Engineer: A helix tyrosine flanked by a leucine stands out at this site on a STAS domain-containing protein from Polaromonas sp. The binder is an antibody Fv, numbered sequentially along each chain.

Target: MTEAMTNAAPEALIFPDTVTHNEASGCLDLLRSGAQSWQGNDVRIDASALNKFDSSALAVLLQIKREVQSLGKNLTILGLPKQLQELANLYGIQSVLEN

Starting design: VH: QVQLVQSGAEVKKPGSSVKVSCKASGGSISDLDISWVRQAPGQGLEWMGWIFTLLGLTNYAQKFQGRVIITADESSNTAYMELNSLKSEDTAVYYCAKELHEEVDDGGSLPGLGLDIWGQGTMVTVSS VL: DIVLTQTPLSLPVSLGDQASISCRSSQSLLNSNGENLLHWYLQKPGQSPKLLIYKASERASGVPDRFSGSGSGTDFTLKISRVEAEDLGVYFCSQIRVGAIMTFGAGTKLELK

Backbone model:
Amino acid sequence: MTEAMTNAAPEALIFPDTVTHNEASGCLDLLRSGAQSWQGNDVRIDASALNKFDSSALAVLLQIKREVQSLGKNLTILGLPKQLQELANLYGIQSVLEN
Amino acid sequence: QVQLVQSGAEVKKPGSSVKVSCKASGGSISDLDISWVRQAPGQGLEWMGWIFTLLGLTNYAQKFQGRVIITADESSNTAYMELNSLKSEDTAVYYCAKELHEEVDDGGSLPGLGLDIWGQGTMVTVSS
Amino acid sequence: DIVLTQTPLSLPVSLGDQASISCRSSQSLLNSNGENLLHWYLQKPGQSPKLLIYKASERASGVPDRFSGSGSGTDFTLKISRVEAEDLGVYFCSQIRVGAIMTFGAGTKLELK
Repeated sequence: MTEAMTNAAPEALIFPDTVTHNEASGCLDLLRSGAQSWQGNDVRIDASALNKFDSSALAVLLQIKREVQSLGKNLTILGLPKQLQELANLYGIQSVLEN
Repeated sequence: QVQLVQSGAEVKKPGSSVKVSCKASGGSISDLDISWVRQAPGQGLEWMGWIFTLLGLTNYAQKFQGRVIITADESSNTAYMELNSLKSEDTAVYYCAKELHEEVDDGGSLPGLGLDIWGQGTMVTVSS
Repeated sequence: DIVLTQTPLSLPVSLGDQASISCRSSQSLLNSNGENLLHWYLQKPGQSPKLLIYKASERASGVPDRFSGSGSGTDFTLKISRVEAEDLGVYFCSQIRVGAIMTFGAGTKLELK
């Protein structure tokens, strides 16, 4: 079980500190499991630990947003690094990641 | 090293469509962000749109919205640009090009740093 | 859309001359890292464009050191210290900063007098 799956005390799922194309599938699986078992309608993901990434991190965030919405829940993403927000803006998807 | 090889020249009638292919080698198309840029004879470069291939996300220049469809096919390692309702003004060389990416880490550069690898271009001529 | 204005549109030179090409952006091209997302391309006659300079000042692989880029924010310059025959062609600046919309300058043709 990854750190995102051990969030019983914290009120957020933890986005890993490294998400490139090598880690993207595993990160998505982790967040998917956490979202499916999440108690309540407002899933929260804390991305403040993320410090190494490529565009795959955006792909993961977009996909988990779709999956959370398909569960009838809302997603809030906390602590996005400034560089990831710039990357989202570059791809024209910053508003999609905002609540 | 990634290379992009485009389909051959085409002659089209007004009102028809064209679909230009862009095959990647030396890397997977799913790892690339591909832009399409055209150049009419004697003119400058005009960006048409791009595809973020991992998720199939596209963004198009407003001028081409509704007429252009950009896709990628992982199984053939090929990106495509389809332009519909062709007019004589669409006569141009069409290029695919990939964006230069660097990983972002503590203090690293942001990705999307220009178009570093270009296909050879595909001449599309639209005439009666 | 961000407008890139290049000057001059045509630059006649003799081989061995210094050359200077300007690109002005309608908005700042600085990112949150302090990097300028302004890129330069050379298109030689009959060829695809080739990336020359990225992030305003970084030479792409294989680009000779007689090419240099400078500037920040809205005003950018490409310089060629000694023009060679292989440098002739059209120079374009480009940006992709807001909303994933790329734009190009109109081009500067470097040609022999």

Analyst: Every structure and effect here comes from computed predictions of the interface, not from measurement. That tyrosine is target Tyr91, initially met by VH Asp33 and Trp50. VH CDR-H2 covers target Ser55, Ala59 and Leu62, CDR-H3 reaches the Asn51 to Asp54 loop, and VL lies along the helix bearing Gln83, Glu86 and Leu90.

Engineer: What comes of VH p.Val104Gly with VL p.Ile96Pro?

Analyst: The pair scores level with the starting design, which remains the current lead. VH Val104 only grazes the target loop and Gln83, and glycine makes no steady contact. Proline loosens VL Ile96's packing on target Leu90, at no evident cost.

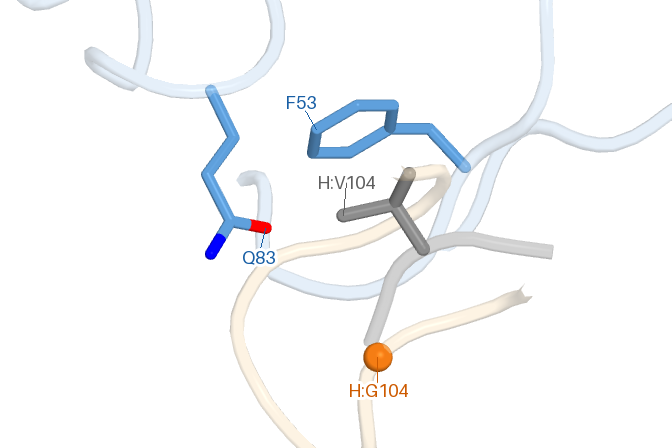
VH p.Val104Gly near target Phe53 and Gln83, with the old side chain gray, the new one orange and target residues blue. In every panel, a dashed line is a polar contact in that particular model; the text counts only contacts that most of the models share.

Engineer: And VH p.Leu110Asp/p.Gly112Ile, in CDR-H3?

Analyst: That scores below the current lead and has no reliable pose. VH Leu110 rests on target Gln83, and Gly112 skims Leu90. A charge in place of nonpolar packing, or bulk in place of glycine, could be responsible.

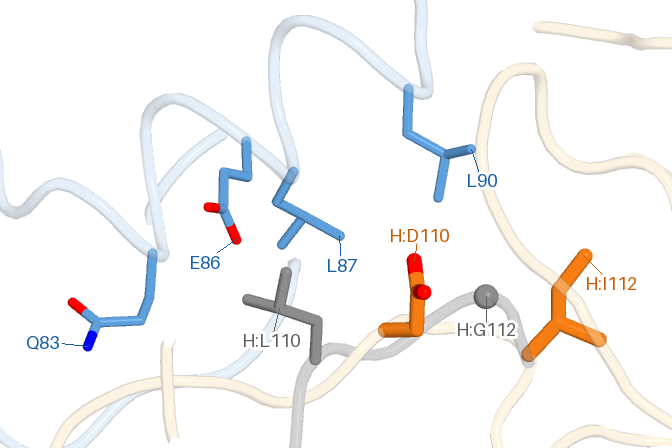
VH p.Leu110Asp/p.Gly112Ile with target Gln83, Glu86, Leu87 and Leu90.

Engineer: How about VH p.His101Ile with VL p.Ser32His?

Analyst: It scores below the current lead. Originally VH His101 brushes target Tyr91 and VL Ser32 sits against Glu86. The variant cannot be placed with confidence, so the cause is unclear.

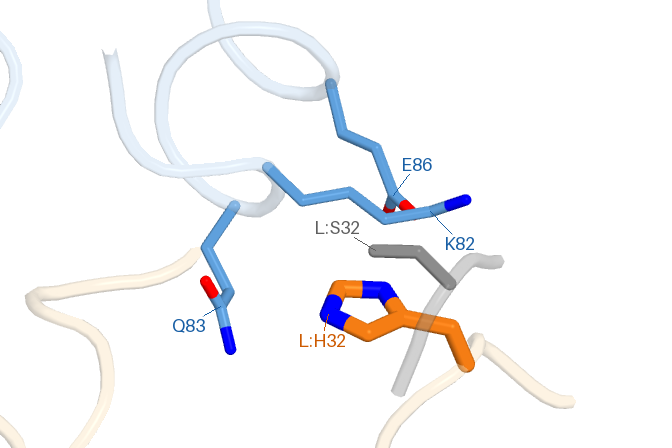
VL p.Ser32His beside target Lys82, Gln83 and Glu86.

Engineer: What do VH p.Leu57Ile and VL p.Gly99Ala do together?

Analyst: They score about the same as the current lead and are not kept. VH Ile57 settles onto target Leu62, which leucine only skims. VL Ala99 retains glycine's hydrogen bond to target Asn89, which runs between backbones and needs no particular side chain.

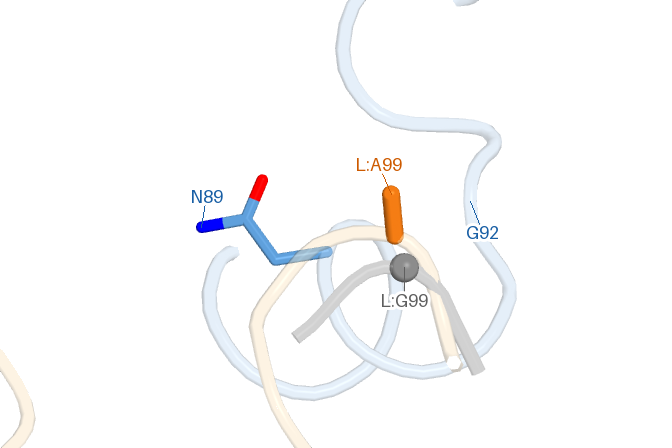
VL p.Gly99Ala with target Asn89 and Gly92.

Engineer: Does VH p.Asp105Asn, in CDR-H3, matter?

Analyst: The design scores even with the current lead, which stays. Both side chains merely brush target Asn51 and Lys52, so the lost charge probably contributes little.

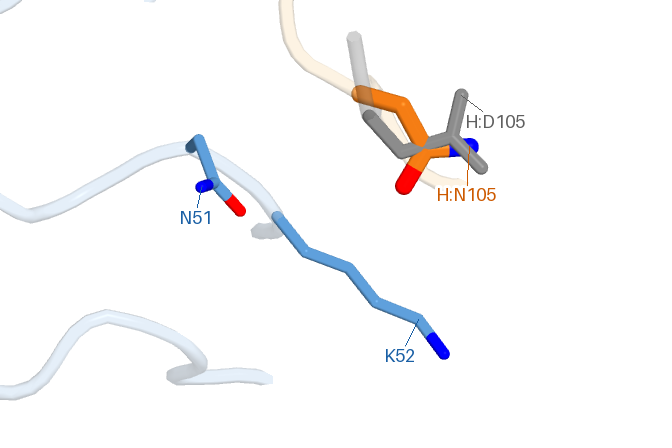
VH p.Asp105Asn near target Asn51 and Lys52.

Engineer: What about VH p.Leu57Lys, in CDR-H2?

Analyst: It scores neither above nor below the current lead and is dropped. Lysine packs on target Ile93, which leucine only grazes, while VH Leu54 loses Ser56. Tolerance of both isoleucine and lysine suggests a partly exposed position.

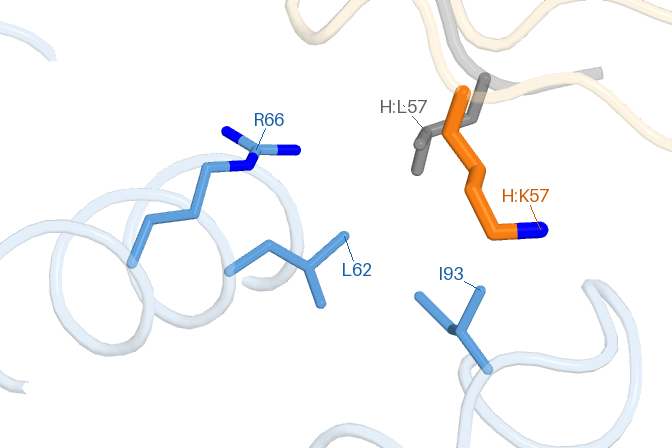
VH p.Leu57Lys with target Leu62, Arg66 and Ile93.

Engineer: How does VL p.Ser32Phe/p.Val98Tyr fare?

Analyst: It scores below the current lead, without a trustworthy pose. Rings replace the serine against target Glu86 and a valine grazing Asn89. Both variants with a ring at VL 32 lose ground, hinting at limited room, though each carries another substitution.

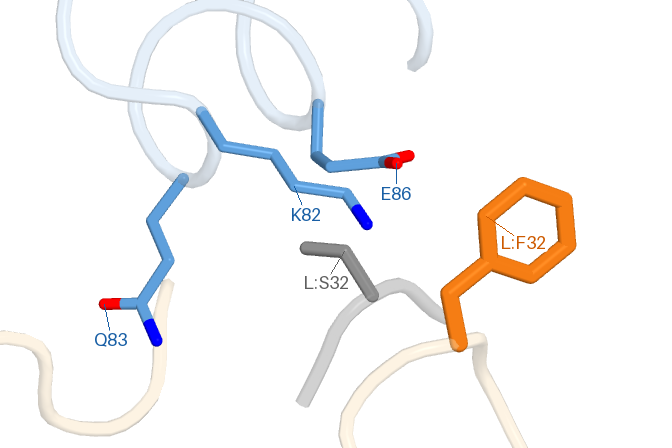
VL p.Ser32Phe beside target Lys82, Gln83 and Glu86.

Engineer: And VH p.Val104Ile with VL p.Arg97Tyr?

Analyst: This step scores on a par with the current lead, so neither is kept. VH Ile104 turns glancing contact into packing on target Phe53 and Gln83, with a backbone hydrogen bond to Phe53. VL 97 stays marginal. The added contacts bring no evident gain.

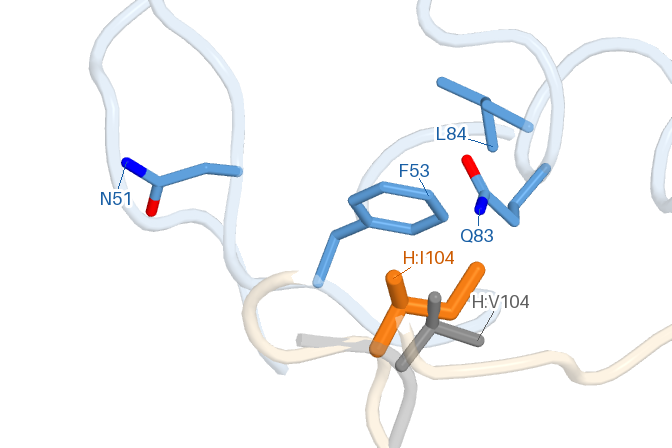
VH p.Val104Ile among target Asn51, Phe53, Gln83 and Leu84.

Engineer: What happens with VL p.Asn33Leu/p.Arg97Ser?

Analyst: It scores far above the current lead and takes its place. In CDR-L1, Asn33 packs only on target Gln83, whereas leucine spans Lys82, Gln83 and Glu86. These polar residues have nonpolar stems, which plausibly make a bed for leucine. VL Ser97 hardly reaches the target, but losing arginine may also help. Elsewhere, VH Leu57 gains target Ile93 and VH Leu110 gains Leu87.

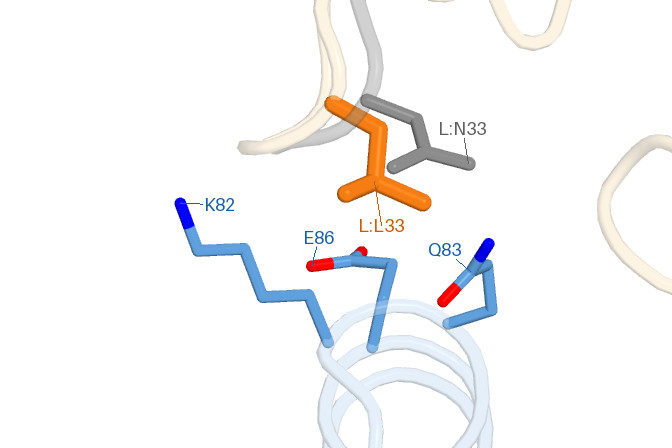
VL p.Asn33Leu with target Lys82, Gln83 and Glu86, the old binder overlaid on the new pose.

Engineer: Where does VH p.Leu55Tyr/p.Leu110Arg land?

Analyst: It scores far below the current lead, and its pose is uncertain. VH Leu55 now fits among target Leu58, Ala59, Leu62 and Tyr91, and VH Leu110 lies on Glu86 and Leu87. Tyrosine may crowd the first patch, or arginine may suit the second poorly.

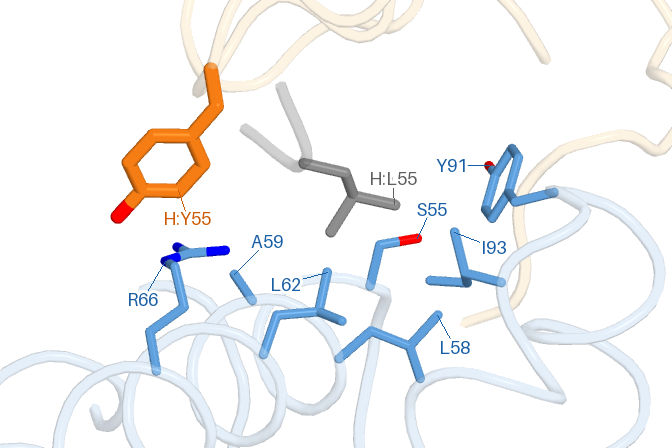
VH p.Leu55Tyr overlaid on the earlier pose, near target Leu58, Ala59, Leu62 and Tyr91.

Engineer: And VH p.Val104Ile, this time with VL p.Ser97His?

Analyst: That combination scores far below the current lead. In the lead, VH Val104 already packs on target Phe53 and Gln83 and bonds to the Phe53 backbone; isoleucine keeps only the Phe53 packing. VL His97, like serine, just grazes Leu90. Since isoleucine was tolerated earlier, the changed context or the histidine may matter.

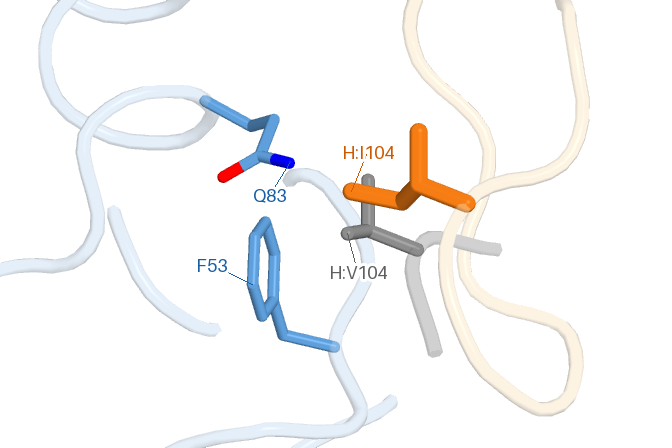
VH p.Val104Ile with target Phe53 and Gln83.

Engineer: What is the result of VH p.Asp33Trp/p.Glu103Arg?

Analyst: The variant scores far below the current lead. In CDR-H1, tryptophan trades aspartate's hydrogen bond to target Tyr91 for one to Ser55 and packs on Ser55, Leu58 and Tyr91. VH Phe52 loses Ser55 and Tyr91, perhaps displaced by it. Arginine also forfeits VH Glu103's salt bridge to target Lys52 and finds no steady partner. Either loss could count.

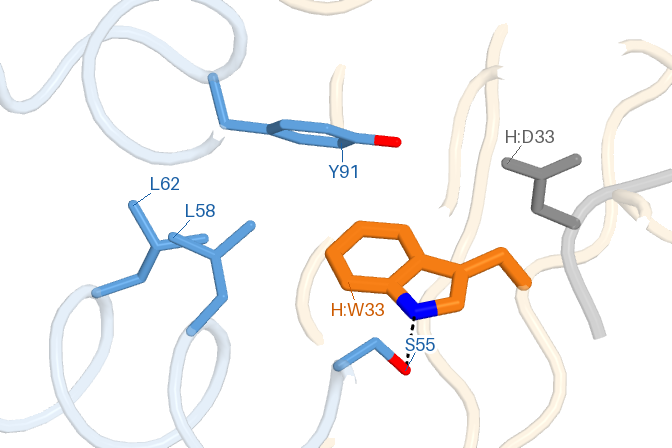
VH p.Asp33Trp among target Ser55, Leu58, Leu62 and Tyr91.

Engineer: What does VH p.Ser109Glu do in CDR-H3?

Analyst: It scores above the current lead and is carried forward. Serine has no steady contact, whereas Glu109 forms a backbone-to-backbone hydrogen bond with target Phe53 as VH Val104 gives up its own. VH Glu103 also no longer sits near the like charge of target Asp54. The gain may come from repositioning the loop.

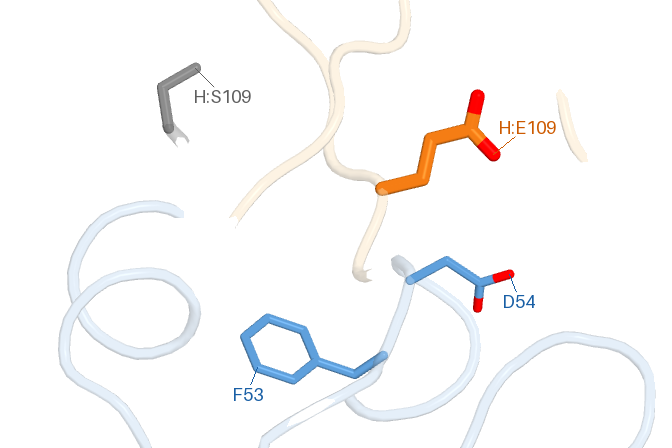
VH p.Ser109Glu with target Phe53 and Asp54, the old binder overlaid on the new pose.

Engineer: How does VH p.Asp33Pro/p.Glu99Thr compare?

Analyst: Scoring above the current lead, it becomes the new one. VH Pro33 keeps the packing on target Tyr91 without aspartate's hydrogen bond, so that bond looks dispensable. Neither residue at VH 99 contacts the target steadily. Shedding two acids near a nonpolar surface may help, but the contacts do not explain the gain.

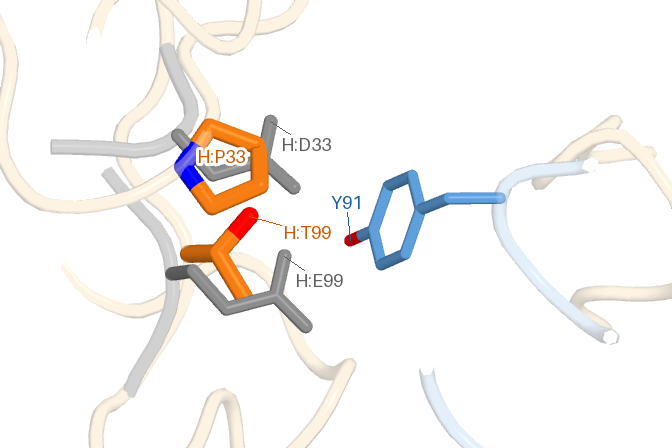
VH p.Asp33Pro/p.Glu99Thr with target Tyr91.

Engineer: And VL p.Val98Leu, in CDR-L3?

Analyst: It scores alongside the current lead and is set aside. Leucine packs on target Asn89, which valine only brushes, but that contact appears to add little.

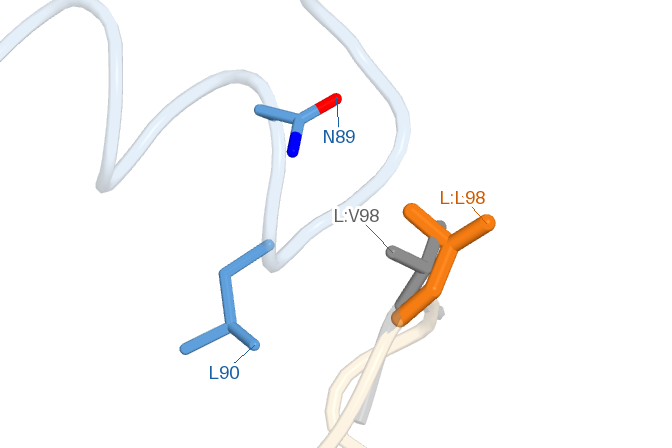
VL p.Val98Leu near target Asn89 and Leu90.

Engineer: What about VH p.Gly108Ser with VL p.Ile96Val?

Analyst: They score much the same as the current lead, which holds. Where glycine only skims the target loop, VH Ser108 hydrogen-bonds to the Asn51 and Phe53 backbones. VL Val96 preserves the packing on target Leu90. The new bonds may simply replace bonds to water.

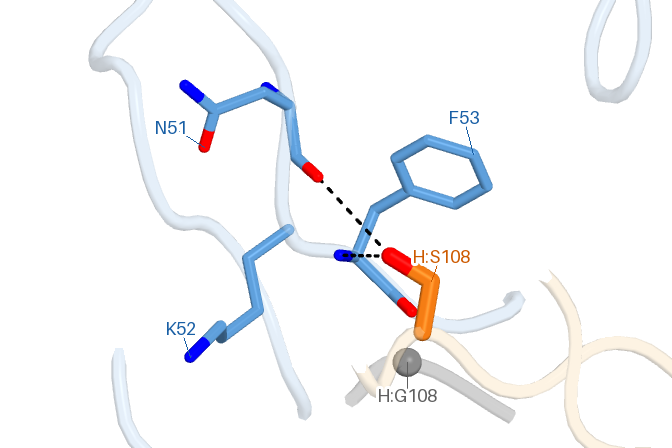
VH p.Gly108Ser with target Asn51, Lys52 and Phe53.

Engineer: What follows from VH p.Leu55Val/p.Leu110Asn?

Analyst: The design scores far below the current lead. Valine keeps VH Leu55's contacts with target Leu58, Ala59 and Leu62. VH Leu110 now packs on target Phe53, Asp54 and Gln83, while asparagine merely grazes Gln83 and Leu87, and VH Pro111 loses Leu87. That points toward position 110, where every polar replacement accompanies a decline, though none occurs alone.

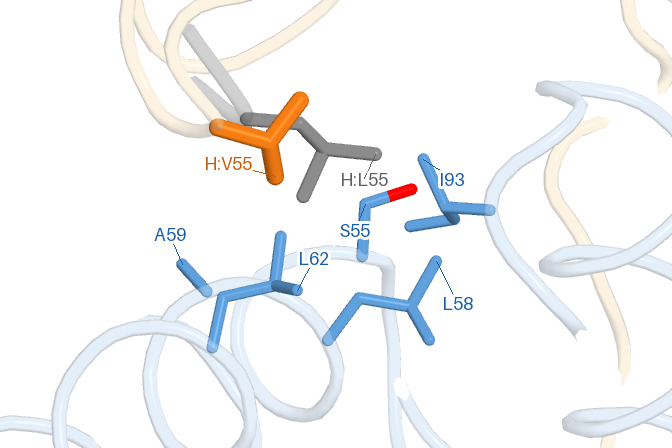
VH p.Leu55Val among target Ser55, Leu58, Ala59, Leu62 and Ile93.

Engineer: And VH p.Phe52Leu with VL p.Val98Gly?

Analyst: This pair scores below the current lead. VH Phe52 spans target Ser55 and Tyr91, while leucine reaches only Tyr91. VL 98 stays peripheral. CDR-H3 also loses packing on target Phe53, Asp54 and Leu87. The ring may help seat the binder, though glycine could also loosen CDR-L3.

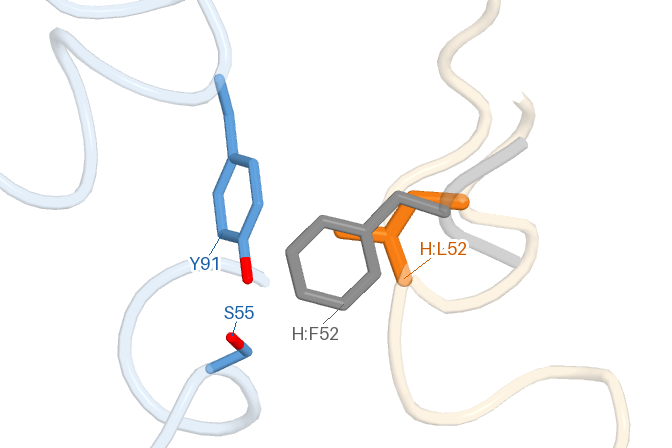
VH p.Phe52Leu with target Ser55 and Tyr91.

Engineer: Which design comes out best overall?

Analyst: The one with VH p.Asp33Pro/p.Glu99Thr/p.Ser109Glu and VL p.Asn33Leu/p.Arg97Ser. It scores far above the start, with a confidently predicted interface.

Final design: VH: QVQLVQSGAEVKKPGSSVKVSCKASGGSISDLPISWVRQAPGQGLEWMGWIFTLLGLTNYAQKFQGRVIITADESSNTAYMELNSLKSEDTAVYYCAKTLHEEVDDGGELPGLGLDIWGQGTMVTVSS VL: DIVLTQTPLSLPVSLGDQASISCRSSQSLLNSLGENLLHWYLQKPGQSPKLLIYKASERASGVPDRFSGSGSGTDFTLKISRVEAEDLGVYFCSQISVGAIMTFGAGTKLELK

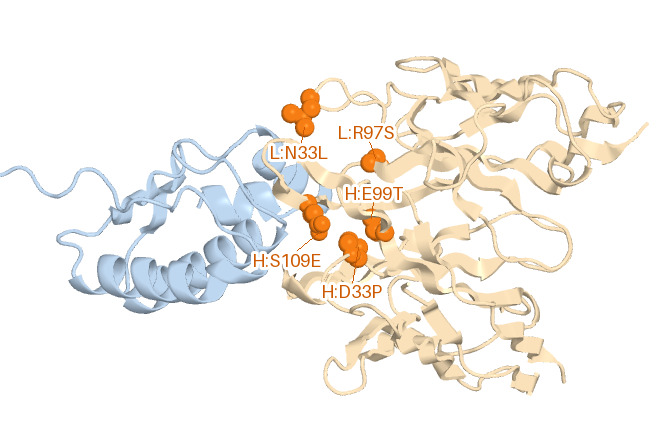
The final complex, with the target pale blue, the binder pale orange and side chains that differ from the start as orange spheres.

Engineer: So what does this target want from a binder?

Analyst: The predictions favor nonpolar packing supported by backbone hydrogen bonds. Target Tyr91 takes the rings of VH Pro33, Trp50 and Phe52. The Leu58, Ala59 and Leu62 patch suits an aliphatic side chain such as VH Leu55. VH Leu110 and Pro111 cover target Phe53, Gln83 and Leu87, while VH Leu113 and VL Ile96 meet Leu90. VL Leu33 lies across target Lys82, Gln83 and Glu86, beside a small, hydrogen-bonding VL Ser32. Backbone bonds join VH Glu109 to target Phe53, and VL Gly99 and Ala100 to Leu90.

The predictions lean against polar residues at VH 110, rings at VL 32, tryptophan at VH 33, tyrosine at VH 55, arginine at VH 103, histidine at VL 97 and shrinking VH Phe52, although each warning comes from paired substitutions. Extra contacts at the rim, as at VH 57 or VL 98, bring no predicted gain by themselves.